The target is thioredoxin-dependent peroxiredoxin.

Target sequence: MTLADGSAAPEFALPDQHGRTVRLAEFRGNQAVVLVFFPFAFSATCRSELGELQARRSEFGRAGAELVAVSVDSKYALRAWAEREGFEFPLLADFWPHGEVARAYGAFLDGAGHAARATFGIDRGGVIRSSFSSPPGVARPFAAYEATLATLASG

Starting minibinder: GEITRIRPPEKNSNYRLEVFYDGEWHTAILIPYPEEDMAELRFEDSNGEEVIVKISDEEMFELFKAAYQ

Modelled complex:
């Protein structure tokens, strides 16, 4: 079940590609979060999507938001991928237990064993203000991110 | 023996990867221990005996870097 706008965002504490634990709570009162679930590292579609996010990362900062991505890959795979592609934003390993955070957000695809292409805009109070997703194999359009950032900036 | 190389499995598999150990490839389960900056790789050797290799995060990062470059 996809979480509705106005819901408290489920908490998480996940390692990023550098081995540092990133907690949703660390953003409380400071920054909004655009939380981007994606299926797998090293996928052509995921590379294209996250490459566009990296290229336009400054737009998130200007809106007072941090870009954070999540997949079921280990932190070791995520670091190797981030180094190859030049991704500088946090990539969080929802690896162990497998997909636990994606499940909490209603973003886990049981039959596929990985996260959907789902994005949540979380305000500084930890409340979901926007969500959007794309079907398998279909990149999320940047216009949806722009709309999310506009929502988060006005709150 | 020691693990000198890794590679992704042929199919998407939770927690699994291939490890090169004692001259052969084996399917291993990766168990991370983030609070201890290490992981375990668990598999059966060619004699069917369980092998558990403890590997530091630093070494794991290097194995993955080599495998995915």
């Amino acid at each position: 079940m996809t979480l509705a706008d106005g819901s408290a965002a489920p908490e998480f504490a996940l390692p990023d590609q550098h081995g540092r634990t990133v907690r949703l709570a660390e953003f409380r009162g400071n920054q909004a979060v655009v939380l981007v679930f994606f299926p797998f590292a090293f996928s052509a579609t995921c590379r294209s999507e996250l490459g566009e996010l990296q290229a336009r990362r400054s737009e998130f900062g200007r809106a007072g938001a941090e870009l954070v991505a999540v997949s079921v890959d280990s932190k070791y795979a995520l670091r190797a991928w981030a180094e190859r592609e030049g991704f500088e934003f946090p990539l969080l390993a929802d690896f162990w237990p497998h997909g636990e955070v994606a499940r909490a957000y209603g973003a886990f695809l049981d039959g596929a064993g990985h996260a959907a292409r789902a994005t949540f805009g979380i305000d500084r109070g930890g409340v979901i203000r926007s969500s959007f997703s794309s079907p398998p194999g279909v990149a999320r359009p940047f216009a949806a991110y722009e709309a999310t950032l506009a929502t988060l900036a006005s709150g | 023996g020691e693990i000198t190389r890794i590679r992704p499995p042929e199919k998407n598999s939770n927690y699994r990867l291939e490890v090169f150990y004692d001259g052969e490839w084996h399917t291993a389960i990766l168990i991370p221990y983030p609070e201890e900056d290490m992981a375990e790789l668990r598999f059966e050797d060619s004699n069917g005996e369980e092998v558990i290799v403890k590997i530091s995060d630093e070494e794991m990062f290097e194995l993955f870097k080599a495998a995915y470059q």

Every structure and binding outcome here is a prediction from a modeled interface, not a measurement.

The N14L+P32K+F64Y+Q69W variant was predicted to reduce affinity sharply relative to the starting binder, and it found no reliable pose. Binder N14 had hydrogen-bonded to target H98, P32 had rested against target F95 and W96, F64 had lain on target Y76 and A77, and Q69 had grazed target R84. Leucine cannot make that side-chain hydrogen bond, and lysine brought a positive charge near target K75, but neither could be singled out. The starting design remained the incumbent, the best so far.

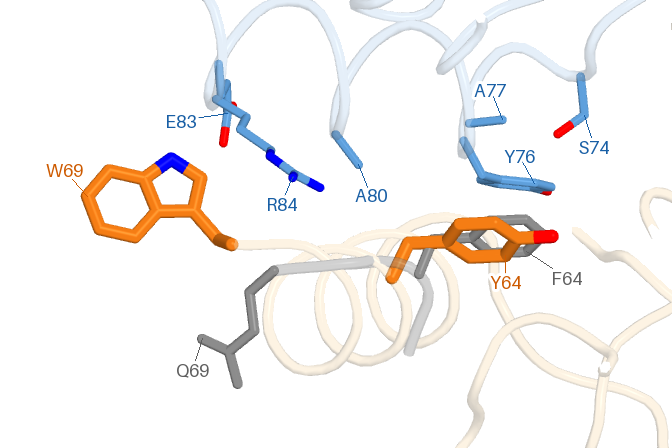
F64Y and Q69W near target Y76, A77 and R84, with old side chains gray, new ones orange and target residues blue. Throughout, dashed lines are the polar contacts of just the one model drawn; some don't hold up in repeat predictions, and the text doesn't count them.

The computed verdict on N12Y+N14P+Y15G+F61V was beneficial, making it the incumbent. In the binder's loop, Y12 kept the contact with target F40, and P14 leaned on target H98 without the former hydrogen bond. G15 gave up nearly all the tyrosine's contacts with target F95, W96 and H98. On the first helix, V61 retained target Y76 and R79 while trading K75 for A80, and binder K65 reached target A80 and E83. The smaller valine may have let the helix settle closer, though its contribution was not isolated.

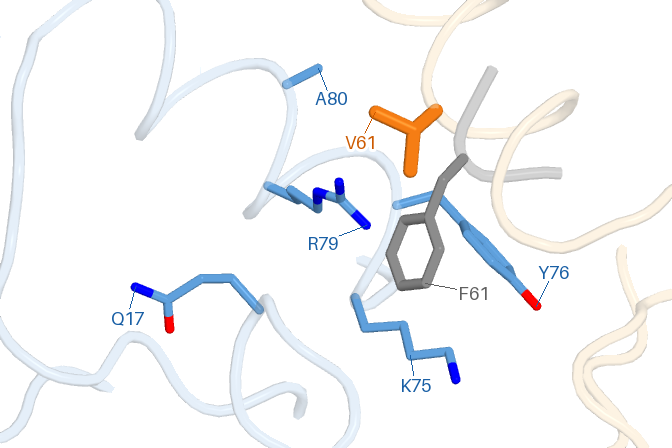
F61V beside target K75, Y76, R79 and A80.

With G15V+F64Y+Y68H, recognition of the target was expected to deteriorate. Binder V15 gained contact with target W96, Y64 stayed on target Y76 and A77, and H68 preserved both the packing against target F42 and the backbone hydrogen bond to R84. The contacts did not explain the decline, and the incumbent stood.

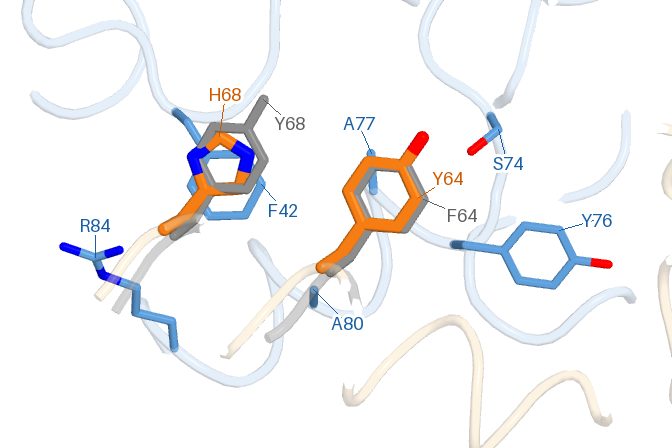
F64Y and Y68H near target F42, Y76, A77 and R84.

D57A+M60F was a strongly affinity-reducing change in the model, yielding no dependable pose. Binder D57 had formed a salt bridge with target K75 and a hydrogen bond with Y76, neither of which an alanine side chain can supply. Its helix neighbor M60 had also pressed on target Y76, where a rigid ring may have fitted less easily than flexible methionine.

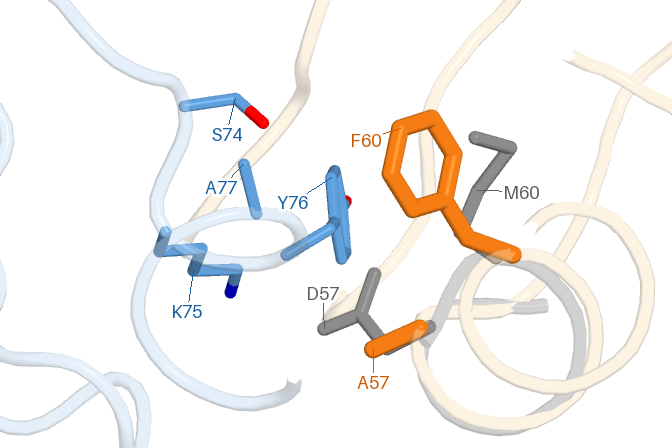
M60F and D57A, laid onto the incumbent's pose, beside target K75 and Y76.

The prediction for P14D+L30I+D57E+K65L was severely detrimental, again without a credible pose. Binder P14 had contacted target H98, and L30, on a strand, had touched target Y76 and F95. D57E kept the charge facing target K75 but lengthened its reach, while K65L removed the partner of target E83 in a salt bridge. Even conservative substitutions alter geometry, although any of these mutations could have been responsible.

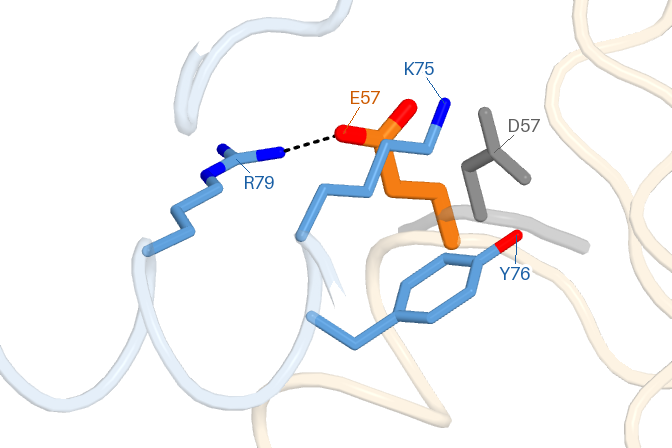
D57E beside target K75, Y76 and R79.

On making P8N+P32E, modeled recognition improved, and this variant became the incumbent. Binder loop position 8, previously without a steady contact, now brushed target D73. On the strand, E32 kept contact with target Y76 and exchanged packing on F95 for a salt bridge with K75. An acid beside that lysine plausibly helped, but its effect was not separated from that of N8. Binder Y12 lost target F40, and binder A39 lost target Y76.

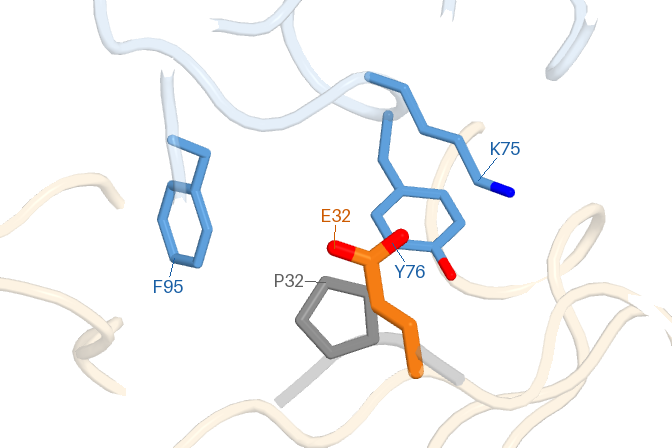
P32E beside target K75, Y76 and F95.

The D57P+E58I+V61L variant lowered predicted affinity substantially. Binder P57 still touched target Y76 but lost the hydrogen bond to it and the salt bridge to K75. I58 only skimmed target R79. The longer L61 shifted from target Y76 toward E83, while binder K65 stopped packing against that glutamate. Losing the aspartate's polar contacts was a likely cost, and one that a new hydrogen bond from binder E32 to target Y76 did not offset.

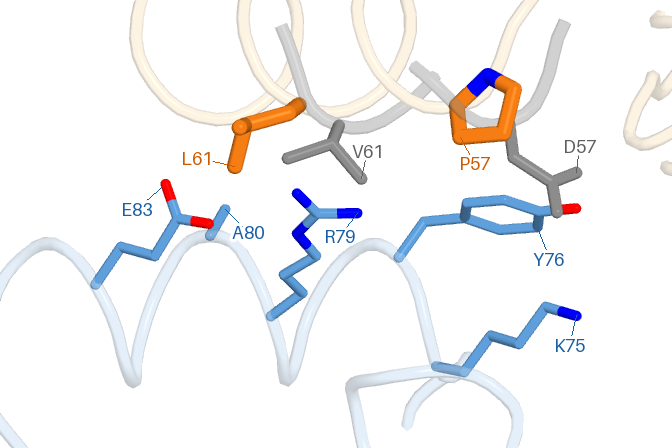
V61L and D57P near target K75, Y76, R79, A80 and E83.

For R16L+E32Q+K65D+Y68P, the computed verdict was heavily detrimental. Neutral Q32 stayed against target Y76 but lost the salt bridge with K75. D65 placed an acid near target E83 and made no steady contact. P68 relinquished target F42 and R84, and L16 lost a faint touch on target F95. Binder F64 and A66 picked up target F42, apparently too little to replace two salt bridges and the tyrosine.

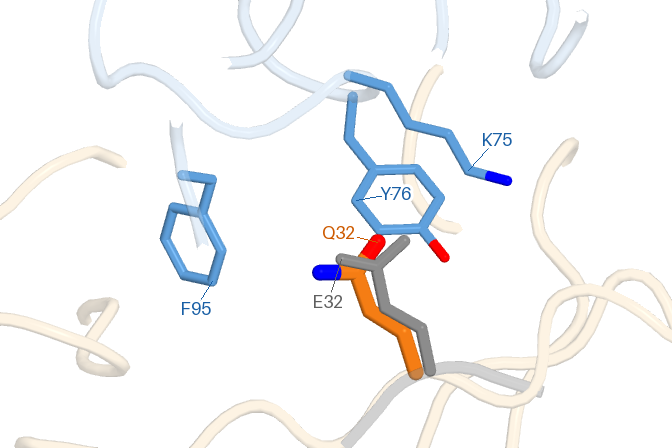
E32Q beside target K75, Y76 and F95.

Recognition was predicted to deteriorate greatly under V61M+F64W+Q69N. Binder M61 and W64 touched the same target residues as their predecessors, and N69 added a hydrogen bond to target R84. However, binder K65 no longer packed against target A80 and E83, and Y12 moved from target H98 to F40. The bulkier helix side chains may have disturbed the fit of their neighbors.

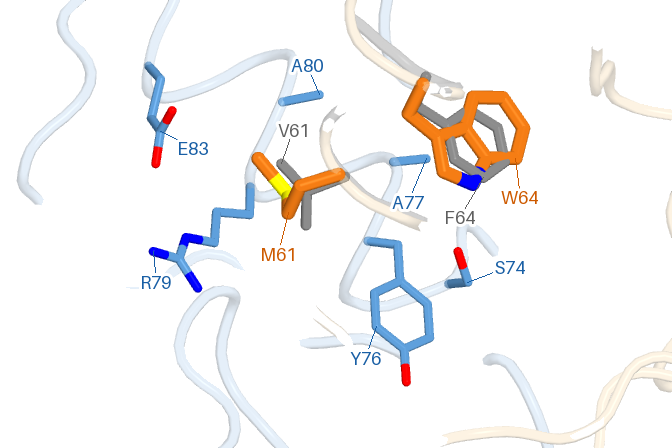
F64W and V61M near target Y76, A77, R79 and A80.

L17F+E58T+Y68N caused a large drop in modeled affinity. Binder F17 lost a marginal contact with target F95, and position 58 still made none. N68 retained target F42 and the backbone bond to R84, though asparagine offers less surface to an aromatic ring than tyrosine does. Elsewhere, binder Y12 left target G113 and E32 lost its salt bridge to target K75. These shifts did not clearly account for so large a decline.

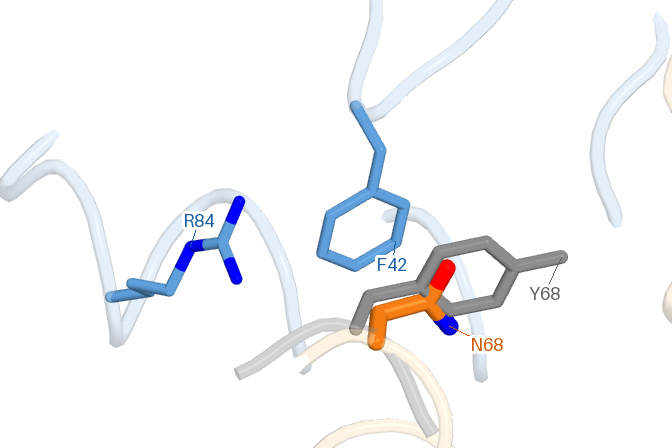
Y68N beside target F42 and R84.

E32D+E58Q+Y68F+Q69M was judged detrimental in the prediction. The shorter D32 lay against target Y76 and F95 without bridging to K75. F68 kept the tyrosine's contacts, M69 rested on target R84, and Q58 grazed target R79. Binder P34 and M38 even gained backbone hydrogen bonds to target K75 and Y76, respectively, so added contacts did not guarantee a better design.

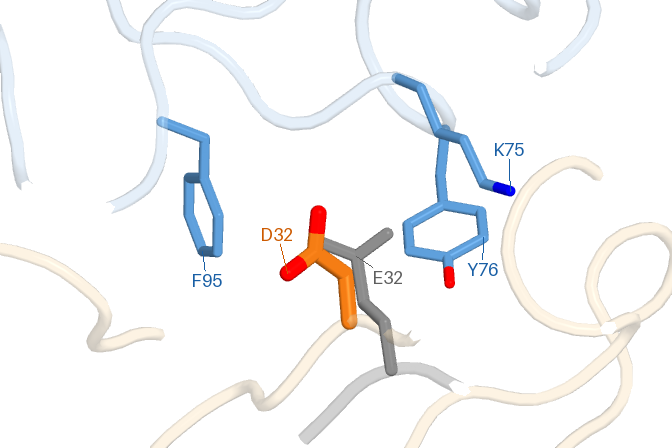
E32D beside target K75, Y76 and F95.

With G15A+L30V+F64E+Q69Y, expected recognition fell steeply and no trustworthy pose emerged. Binder positions 15 and 69 had been only lightly engaged, whereas L30 and F64 had both packed around target Y76. Shortening the leucine and replacing the phenylalanine with a charged group probably stripped away much of that hydrophobic support.

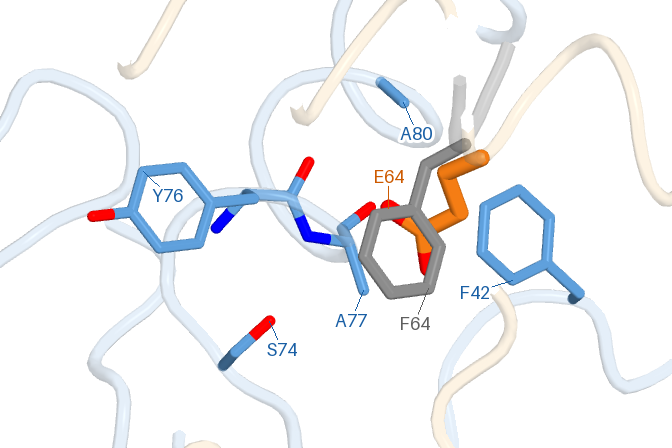
F64E, laid onto the incumbent's pose, near target F42, Y76 and A77.

The G15P+L30Y+Y68L variant was computed to be strongly affinity-reducing and also lacked a settled pose. Proline restricted the binder loop near target F95 and W96, tyrosine enlarged the side chain lying against target Y76 and F95, and leucine removed the ring facing target F42. Crowding at position 30 was one possible cause.

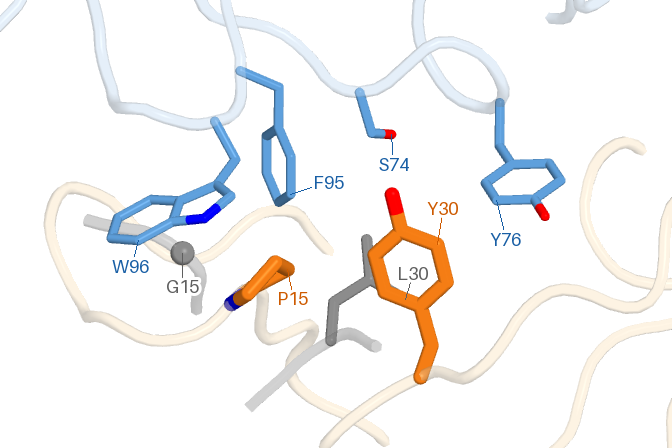
L30Y and G15P near target Y76, F95 and W96.

The modeled verdict on K11N+L17V+D37N was beneficial, and it took over as incumbent. None of the new side chains touched the target steadily, V17 having lost leucine's slight contact with target F95. Binder A39 regained target Y76, while E32 lost its salt bridge with target K75, showing that bridge to be dispensable here. The gain may have come indirectly through the binder's shape, since the contacts offered little explanation.

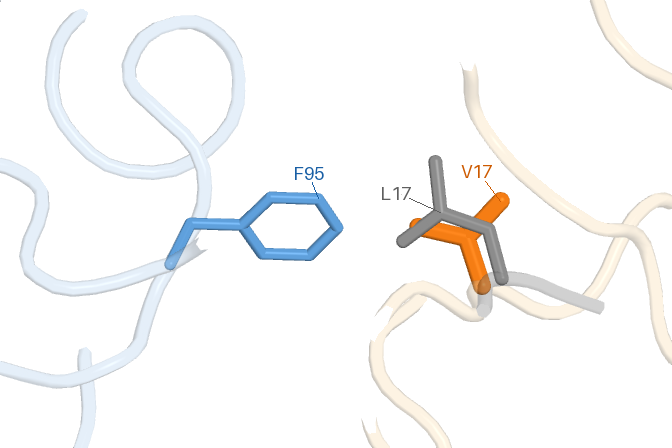
L17V near target F95.

Introducing L30F+A39L+Y68F made predicted recognition much worse. All three residues kept their target partners: Y76 and F95 for binder F30, Y76 for L39, and F42 and R84 for F68. Binder E32 recovered its salt bridge to target K75 and swapped packing on Y76 for a hydrogen bond, but binder D57 lost its own bridge to K75. Extra bulk on the strands may have rearranged the fit around the target tyrosine.

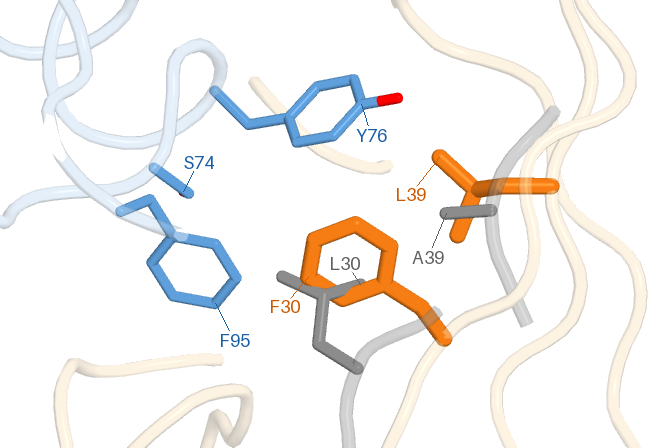
L30F and A39L near target S74, Y76 and F95.

P14M+M38L+M60L+Y68K markedly reduced computed affinity. Binder M14 only brushed target W96 and H98, while L38 and L60 kept their respective light and firm contacts with target Y76. K68 disengaged, perhaps repelled by target R84, leaving binder Q69 to meet target F42. The salt bridge from binder D57 to target K75 disappeared again.

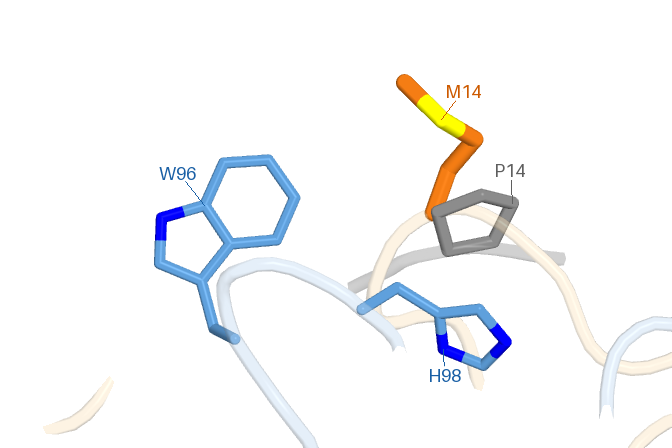
P14M beside target W96 and H98.

The predicted effect of E44T+I52T was inconsequential, so the incumbent was retained. Both positions lay on binder strands and made no steady target contact before or after. Threonine suits strands, which may be why the model tolerated it.

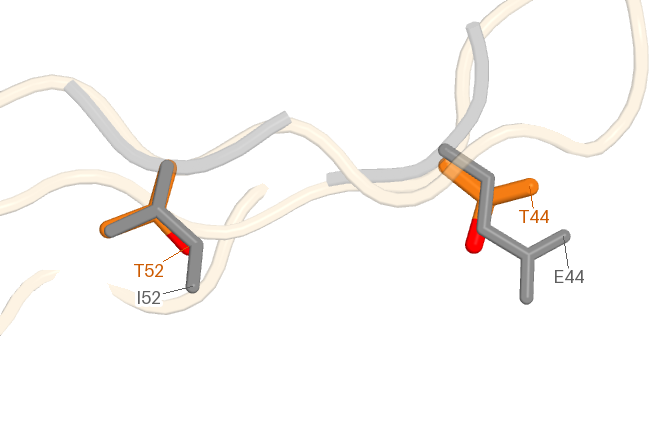
E44T and I52T, with no target residue close enough to be drawn.

Under Y12P+S13K+R16T+E59Q, recognition was expected to continue essentially unaltered, and the incumbent stayed. Binder P12 gave up the tyrosine's packing on target H98 and G113 for glancing contacts with A112 and G113. T16 still skimmed target F95, and K13 and Q59 remained disengaged. This suggested that the ring at position 12 contributed little, unless the other mutations compensated.

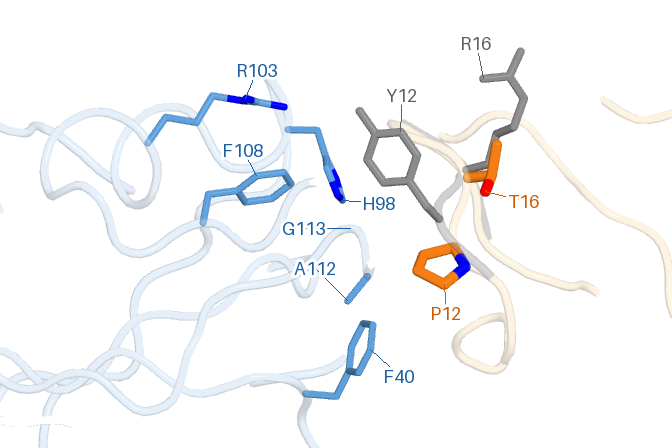
Y12P and R16T near target H98, A112 and G113.

The M38G+M60V+Y68R variant was strongly affinity-reducing in the prediction. Binder G38 still grazed target Y76, V60 still packed against it, and R68 kept target F42 and the backbone bond to R84. The contacts therefore left the loss unexplained, though glycine in a strand, valine in a helix and a positive charge beside target R84 were all plausible liabilities.

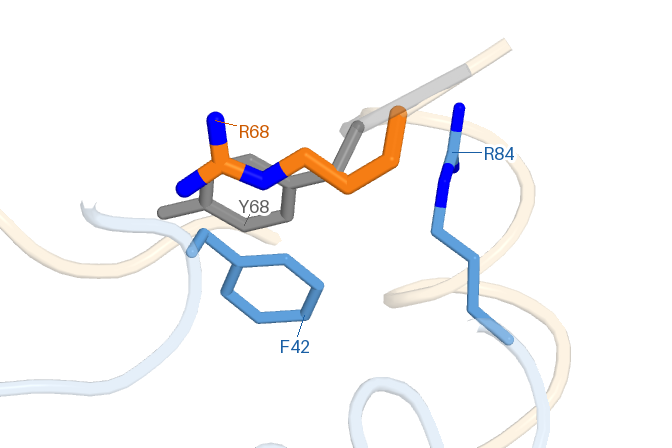
Y68R beside target F42 and R84.

The best design overall carried P8N+K11N+N12Y+N14P+Y15G+L17V+P32E+D37N+F61V. It was predicted to bind far better than the start, with a confidently modeled interface in which binder N8 hydrogen-bonded to target D73.

Final minibinder: GEITRIRNPENYSPGRVEVFYDGEWHTAILIEYPEENMAELRFEDSNGEEVIVKISDEEMVELFKAAYQ

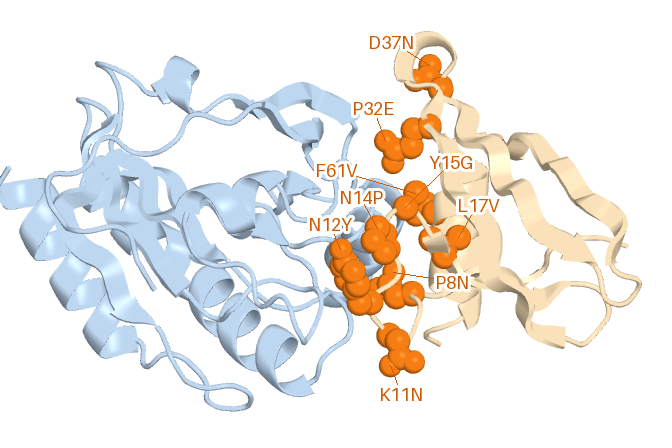
The final complex, with the target pale blue, the binder pale orange and side chains that differ from the start shown as orange spheres.

The predictions favored a binder that enclosed target Y76 with closely fitted hydrophobic side chains: L30 and A39 from the strands, and M60, V61 and F64 from the helix. They favored aspartate at binder position 57, to pair with target K75 and hydrogen-bond to Y76, with glutamate at 32 nearby even when it formed no salt bridge. Farther along, they favored lysine at 65 opposite target E83, and tyrosine at 68 against target F42 with its backbone bonded to R84. In the binder's loops, N8 met target D73 and P14 met target H98, while positions 12, 13, 16, 44, 52 and 59 appeared tolerant.

Variants that resized the hydrophobic residues of this arrangement, replaced binder D57, K65 or Y68, or placed like charges near target K75, E83 or R84 all fared worse in the models. Because those mutations always came in groups, the predictions favored preserving the arrangement as a whole without establishing any one residue as essential.